A binder at this site on thioredoxin from an unclassified Armatimonadota bacterium faced a mixed chemical problem. Helices and loops placed aliphatic and aromatic side chains beside carboxylates, hydroxyls and backbone groups, so covering the nonpolar surface risked burying polar atoms without partners.

Target sequence: MSNPIIQLTTANFKSEVLDNETPILIDFWAPWCGPCRAMKPILAEVAETVAGKARIAQLNVDDEPEIASIFGISSIPTCYLMKGNRALTSFTGVLPPGEVASRILAKVDTV

Starting binder, a 122-residue nanobody: QVQLVESGGGLVQAGGSLRLSCAASGRTSNILSMGWFRQAPGKERDIVAAIAIKSGLPYYADSVKGRFTISRDNAKNTVYLQMNSLKPEDTAVYYCNARQRLGPYFDEESSWGQGTQVTVSS

The two are predicted to dock like this:
């Protein structure tokens, strides 16, 4: 397991996202959200594809309402690709793993 | 139930600075975050910056990184946007936004200010 999915909370958000210049895709989800369940296996596949270039994370909007509010999350699932304090791109809804990976790789530059 | 009043807009030359203020009043205890959006003519309203009220964690759009700083004065229920190194591309109406959690199941409401014009001349 070379690129595990990170579970974000208020306690680790600064160190994992704001203070880390490695790109990270954040999936905003909630337990009551049916479509959100489809994202986890998609993100596991994406994590393997983008290993070494981007990290993958999830944030439970019920547990972390202030962080979700900052990003203006109005529907879930929603994903943000972050690099430090910058949002590089975002999308809402379930997408195929190839599309998610392609959007990440388009923003993280050449190696 | 939240009123937002912006101030501090105006005309400035490229390279200059402005500081926007947004004062919140009314039922402010449930505010989760406050922030700034901007809208140029013929364009969608886009996020500029936001700040979490309790934690102080900030968020910035890529286009303003390193030039703009958001801050909050909890005692005054006011947020500020310090805008430095302004460019003509920053010209827009800037709107203050506050978000509140109304109930369970991620039920949120946004409140908006009237907007303040920022014009950056070359």
């Amino acid at each position: 397991m070379s690129n595990p999915i990170i579970q974000l909370t208020t306690a680790n958000f600064k160190s994992e996202v704001l203070d880390n210049e490695t790109p990270i895709l954040i999936d905003f989800w909630a337990p009551w959200c049916g479509p959100c369940r489809a994202m986890k296996p998609i993100l596991a596949e994406v994590a393997e594809t983008v290993a070494g270039k981007a990290r993958i994370a999830q944030l439970n909007v019920d547990d972390e309402p202030e962080i979700a509010s900052i990003f203006g999350i109005s529907s879930i699932p929603t994903c943000y690709l972050m690099k430090g304090n910058r949002a590089l791109t975002s999308f809402t809804g379930v997408l195929p793993p190839g599309e998610v990976a392609s959007r990440i790789l388009a923003k993280v530059d050449t190696v | 139930q939240v009123q937002l009043v912006e101030s501090g807009g105006g005309l400035v030359q490229a390279g200059g600075s402005l500081r926007l203020s947004c004062a919140a009043s009314g039922r402010t205890s449930n505010i989760l975050s406050m922030g700034w959006f901007r809208q140029a003519p013929g364009k969608e309203r886009d996020i500029v910056a936001a700040i979490a009220i309790k934690s102080g964690l900030p968020y910035y759009a890529d286009s303003v990184k390193g030039r703009f700083t958001i801050s909050r004065d909890n005692a005054k229920n006011t947020v500020y946007l310090q805008m430095n190194s302004l460019k003509p591309e920053d010209t827009a109406v800037y709107y203050c936004n506050a978000r509140q959690r109304l109930g369970p199941y991620f039920d949120e409401e946004s409140s908006w200010g009237q907007g303040t014009q920022v014009t950056v001349s070359s």

All structures and outcomes were computed, and no binding was measured. Residues were numbered sequentially along each chain, not by an antibody scheme. Each trial made substitutions in the parent sequence, the best binder up to that point.

Trial 1 made Y105->F and F106->Y in CDR3. Both old rings lay against target W32, and F106 also reached target V61, I73 and S74. The variant was predicted to bind better and became the parent sequence. F105 made no lasting contact, while Y106 kept all its partners except I73. Elsewhere, binder R99 gained a hydrogen bond to the target I70 backbone, and binder Y59 traded target F71 for L18. The gain may have reflected this resettling more than either ring.

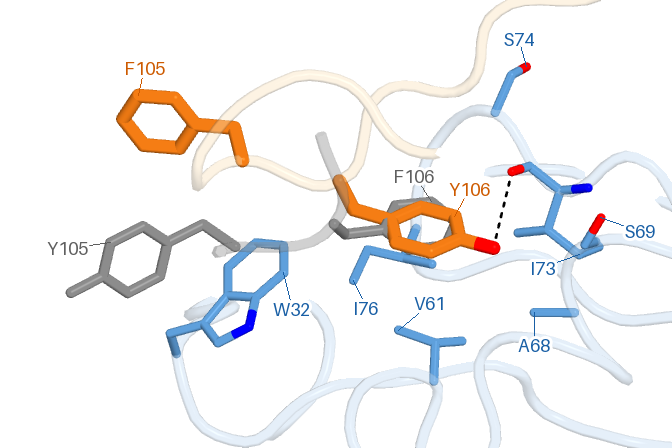
Y105->F and F106->Y near target W32, V61, I73 and S74, with old side chains gray, new ones orange and target residues blue. Throughout, dashed lines are the polar contacts of just the one model drawn; the description keeps to bonds found in a majority of the models.

Trial 2 introduced A52->Q and K54->F in CDR2. Both old residues rested on target E66, to which the K54 backbone also hydrogen-bonded. The variant ranked far lower and had no reliable docked position. Larger side chains may have crowded the loop where it met the helix.

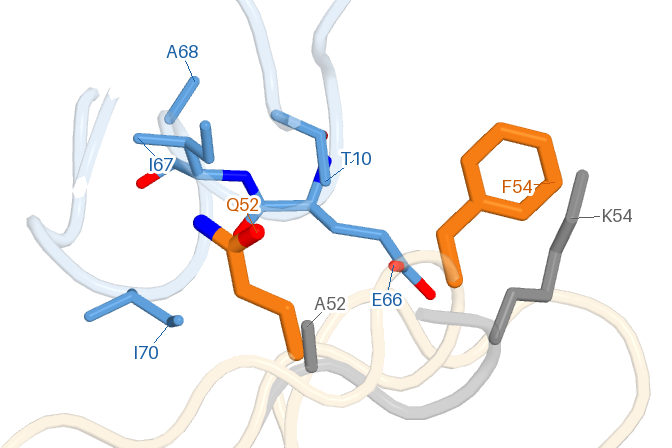
A52->Q and K54->F overlaid on the parent pose, near target E66, I67 and I70.

Trial 3 paired L32->K in CDR1 with R99->Y in CDR3. L32 covered target P65, E66 and S69, while R99 hydrogen-bonded to the backbone of target S69 and I70 and lay against G72. Predicted binding was much worse, and the complex could not be modelled with confidence. Lysine added charge at a packing position, and tyrosine lacked arginine's array of donors; either could have mattered.

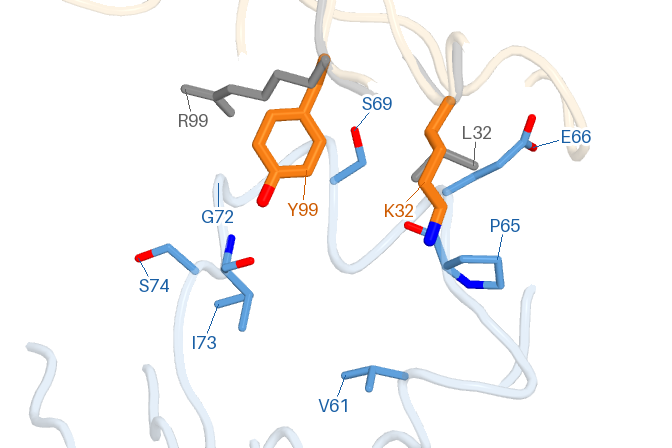
L32->K and R99->Y overlaid on the parent pose, near target P65, E66, S69 and G72.

Trial 4 tested A52->R and P58->Y in CDR2, where the alanine contacted target E66 and the proline grazed target L18. This design came out far behind in the prediction, with its placement uncertain. Arginine might have paired with the glutamate, but added bulk at either position plausibly outweighed any attraction.

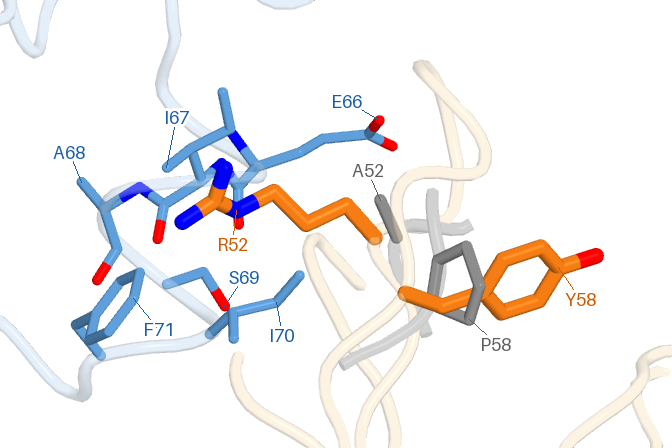
A52->R and P58->Y overlaid on the parent pose, near target E66, I67, I70 and F71.

Trial 5 combined L32->I with R99->Y, replacing the leucine on target P65, E66 and S69 and the arginine bonded to the target backbone. The variant was expected to be a much weaker binder and yielded no dependable complex. A similar loss with a milder change at position 32 cast suspicion on R99->Y, although isoleucine's branching could also have fitted poorly.

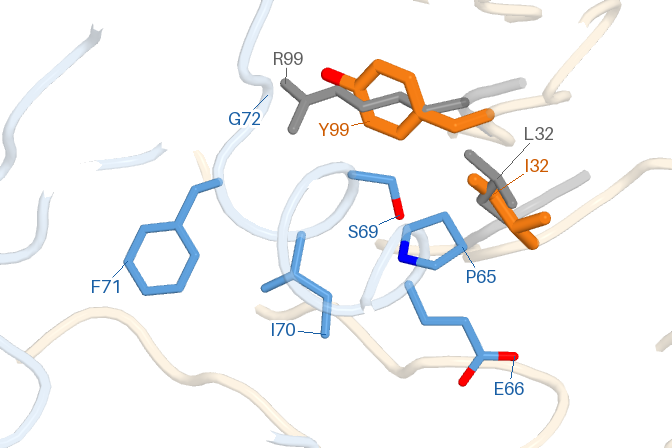
L32->I and R99->Y near target P65, E66, S69, I70 and G72.

Trial 6 made S55->N in CDR2 and Y106->M in CDR3. S55 hydrogen-bonded to target E66 through both backbone and hydroxyl, and Y106 contacted target W32, V61 and S74. The design ranked much lower, without a credible pose. Asparagine's longer reach may have spoiled the fit to the carboxylate; methionine's share was unknown.

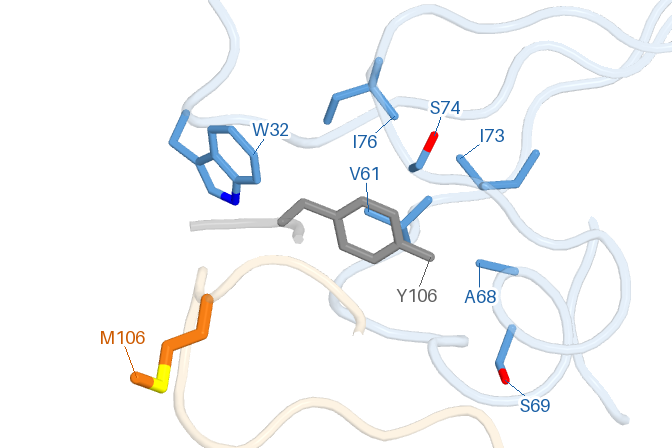
Y106->M overlaid on the parent pose, near target W32, V61 and S74.

Trial 7 introduced A52->G and P58->A, at the CDR2 residues that rested on target E66 and grazed target L18, respectively. The variant came out ahead in the prediction and became the parent sequence. G52 only brushed target E66 and I70, A58 still skimmed L18, and binder L32 and K54 stopped packing against E66. These contacts did not explain the gain, though a smaller, more flexible loop may have seated more easily.

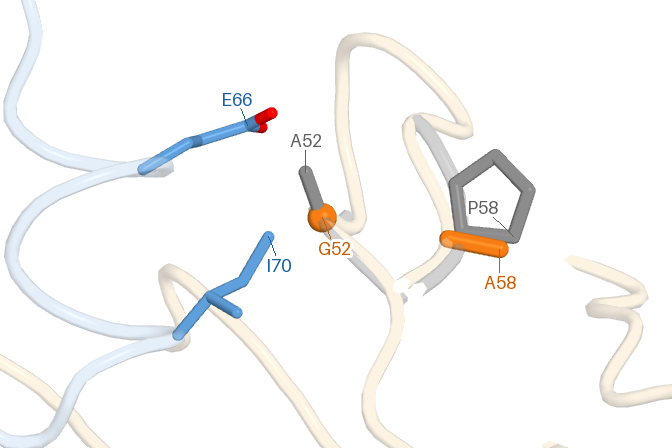
A52->G and P58->A, with target E66 and I70.

Trial 8 paired S33->E in CDR1 with G52->I. S33 hydrogen-bonded to target S69 and sat against S69 and I70, while G52 lightly touched target E66 and I70. The design was predicted to bind far worse, and no trustworthy arrangement emerged. Both substitutions probably overfilled tight spaces, and glutamate also brought charge toward a nonpolar side chain.

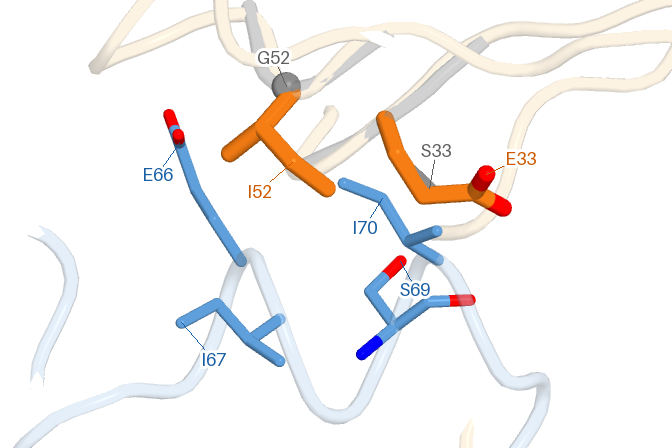
S33->E and G52->I overlaid on the parent pose, near target E66, S69 and I70.

Trial 9 tested R101->K and Y106->I in CDR3. R101 skimmed target V61 and P65, and Y106 now lay on target W32 and S74. The variant ranked far lower. K101 formed a salt bridge with target D62, but I106 had no persistent contact, and binder R99 lost its hydrogen bond to the target I70 backbone. The new ion pair apparently did not offset a wider disturbance of CDR3.

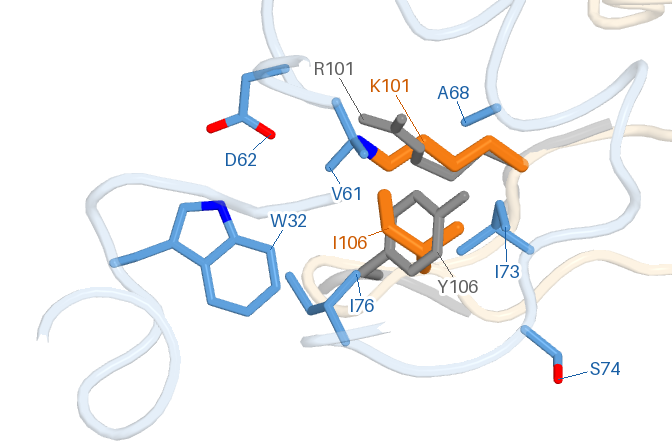
R101->K and Y106->I near target W32, V61, D62 and S74.

Trial 10 combined Y106->I with S110->D, also in CDR3. The tyrosine contacted target W32 and S74, whereas the serine had no regular partner. A much weaker binder was expected, and its docking was unresolved. Aspartate may have altered the loop's shape, but the parent's contacts could not assign the cause.

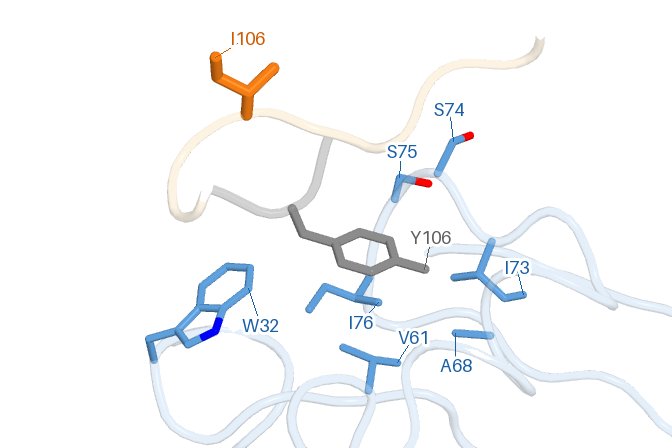
Y106->I overlaid on the parent pose, near target W32, V61 and S74.

Trial 11 made K54->L and S55->I in CDR2. Both old residues bonded to target E66 through their backbones, and S55 also through its hydroxyl. This variant fell far behind in the prediction. The backbone bonds survived and I55 packed against target T10 and E66, but the hydroxyl bond was gone. Binder Y59 and Y60 also lost target N85, while Y59 reached target A87, binder L57 reached target L18, and binder D62 formed a salt bridge with target R86. Nonpolar packing seemed a poor replacement for a donor beside the carboxylate.

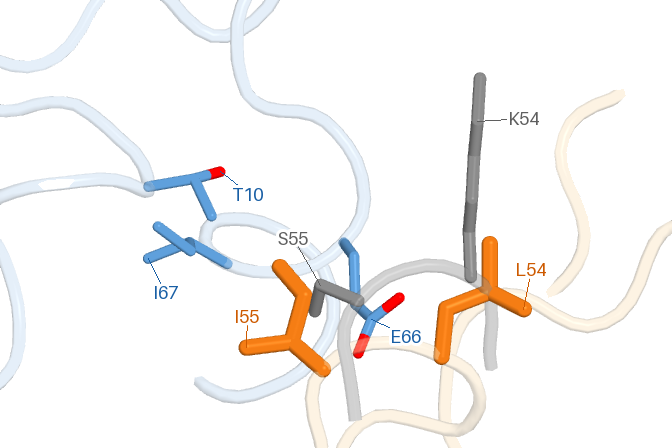
K54->L and S55->I near target T10, E66 and I67.

Trial 12 introduced L102->K and Y106->I in CDR3, where the leucine had no consistent contact and the tyrosine lay on target W32 and S74. Predicted binding was essentially unchanged, and the parent sequence was retained. K102 found no stable partner, and I106 packed against target V61 instead. A ring at 106 was thus dispensable in this setting, suggesting that the losses in trials 9 and 10 depended on the accompanying substitutions.

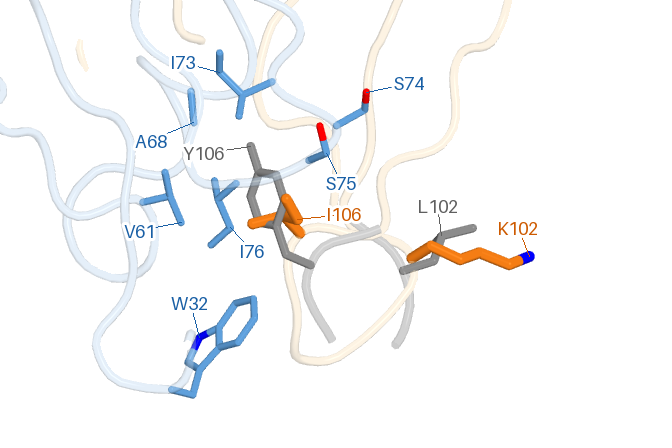
L102->K and Y106->I near target W32, V61 and S74.

Trial 13 paired S33->G with S55->D, replacing the serines hydrogen-bonded to target S69 and E66, respectively. The design ranked far lower and could not be placed reliably. Glycine removed a hydroxyl, while aspartate would have set a negative charge beside the glutamate, and both changes plausibly contributed.

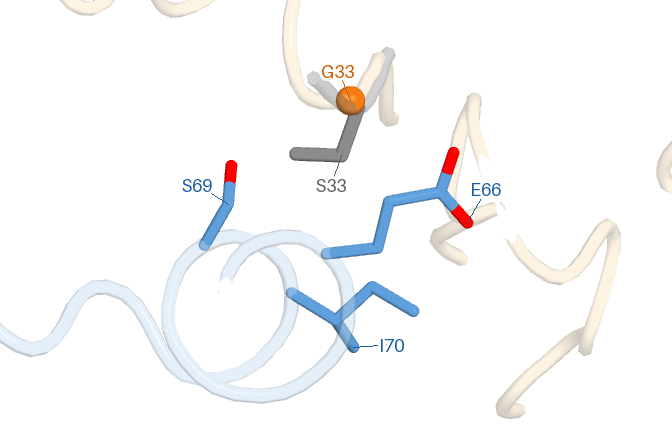
S33->G overlaid on the parent pose, near target E66, S69 and I70.

Trial 14 tested G52->D and I53->G in CDR2. G52 brushed target E66 and I70, and the I53 backbone hydrogen-bonded to E66. The variant was predicted to bind much worse, with no convincing complex. Aspartate probably crowded and repelled E66, and adjacent glycine may have loosened the loop.

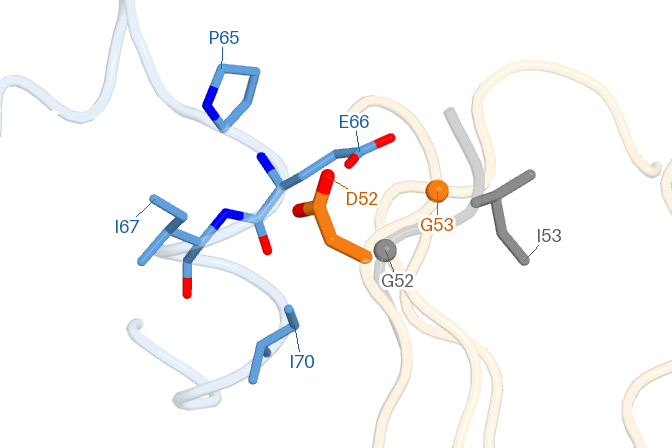
G52->D and I53->G overlaid on the parent pose, near target P65, E66 and I70.

Trial 15 combined Y59->F in CDR2 with R101->N in CDR3. Y59 contacted target L18, I70, F71 and N85 and hydrogen-bonded to the N85 backbone, while R101 grazed target V61 and P65. The variant came out behind in the prediction. F59 kept L18, I70 and N85 but lost F71 and the hydrogen bond, and N101 had no steady partner. The missing hydroxyl was a likely cause, though it was not tested alone.

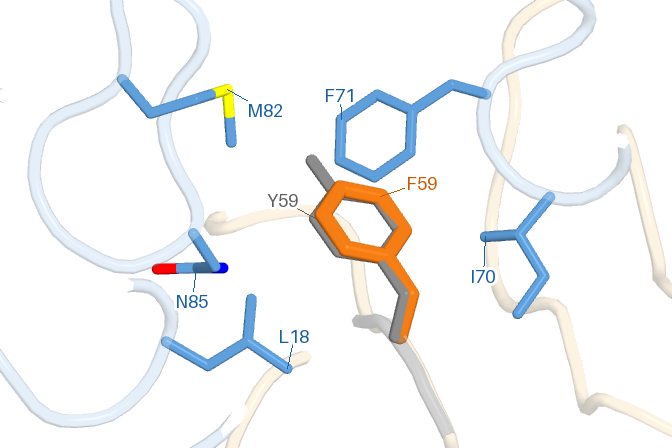
Y59->F near target L18, I70, F71 and N85.

Trial 16 made L57->V in CDR2 and Y106->V in CDR3. L57 nestled against target F13 and I67, and Y106 against target W32 and S74. The design was expected to be a far weaker binder, and its orientation was uncertain. Since isoleucine had once been tolerated at 106, the shorter reach of V57 was the more plausible explanation.

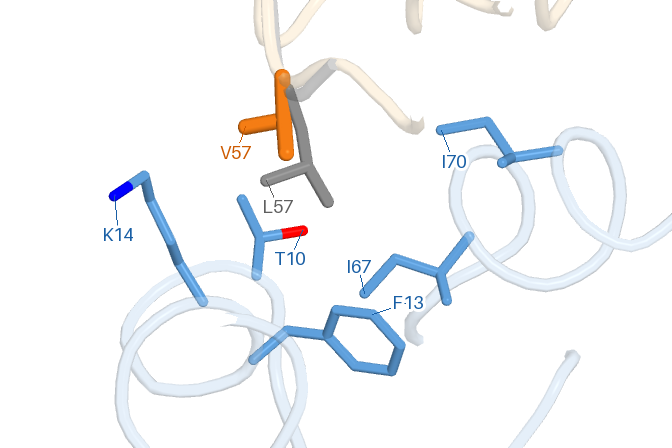
L57->V overlaid on the parent pose, near target F13, I67 and I70.

Trial 17 introduced S55->G and E108->I. The serine bonded to target E66 through backbone and hydroxyl, and the CDR3 glutamate skimmed target G72 and I73. The variant ranked much lower. G55 kept only the backbone bond, and I108 made no lasting contact. Binder L57 lost target I67, and binder R99 lost its bond to the target I70 backbone. As with the other replacements at 55, losing the serine hydroxyl probably contributed.

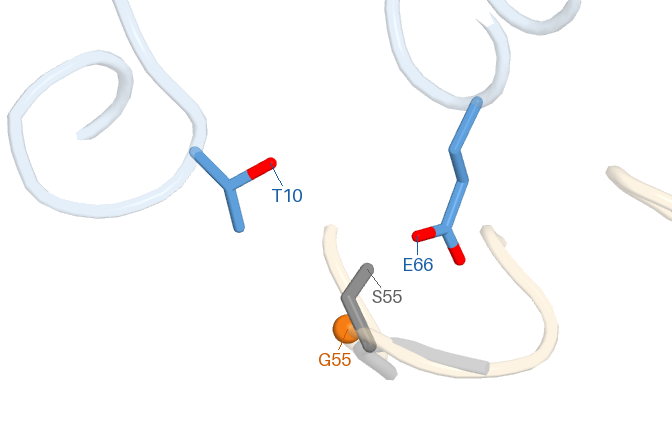
S55->G near target T10 and E66.

Trial 18 paired L32->N with L57->N, replacing the leucines that covered target P65 and S69 and target F13 and I67, respectively. Predicted binding was far worse, and no reliable pose was found. Polar amides were probably poor substitutes against largely nonpolar surfaces.

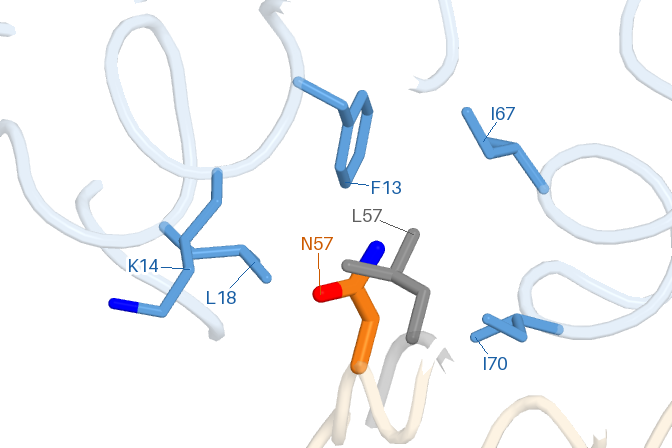
L57->N near target F13, L18, I67 and I70.

The best design overall came from trial 7 and carried A52->G, P58->A, Y105->F and F106->Y. It was predicted to bind far better than the starting nanobody, with a confidently modelled interface.

Final sequence: QVQLVESGGGLVQAGGSLRLSCAASGRTSNILSMGWFRQAPGKERDIVAAIGIKSGLAYYADSVKGRFTISRDNAKNTVYLQMNSLKPEDTAVYYCNARQRLGPFYDEESSWGQGTQVTVSS

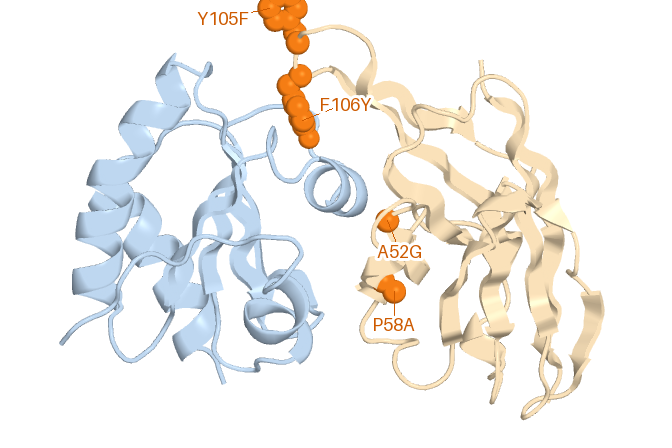
The final complex, with the target pale blue, the binder pale orange and side chains that differ from the start as orange spheres.

The predictions favored a close fit around the target helix carrying E66, S69 and I70, although paired substitutions left each individual preference an inference. Target E66 was best met by the binder's backbone at 53 to 55 and a serine hydroxyl at 55, with little or no side chain at 52. Serine at 33 suited target S69, and arginine at 99 supplied donors to the S69 and I70 backbone. Leucine was favored at 32, against target P65, and at 57, against target F13 and I67. Tyrosine at 59 combined packing on target L18, I70 and F71 with a hydrogen bond to the N85 backbone. Position 106, near target W32 and V61, accepted tyrosine and, in one setting, isoleucine. The predictions disfavored bulk at 52, acidic residues beside target E66, shorter or polar replacements for the leucines, and giving up the hydrogen bonds at 33, 55, 59 and 99, even where new packing or a peripheral salt bridge appeared.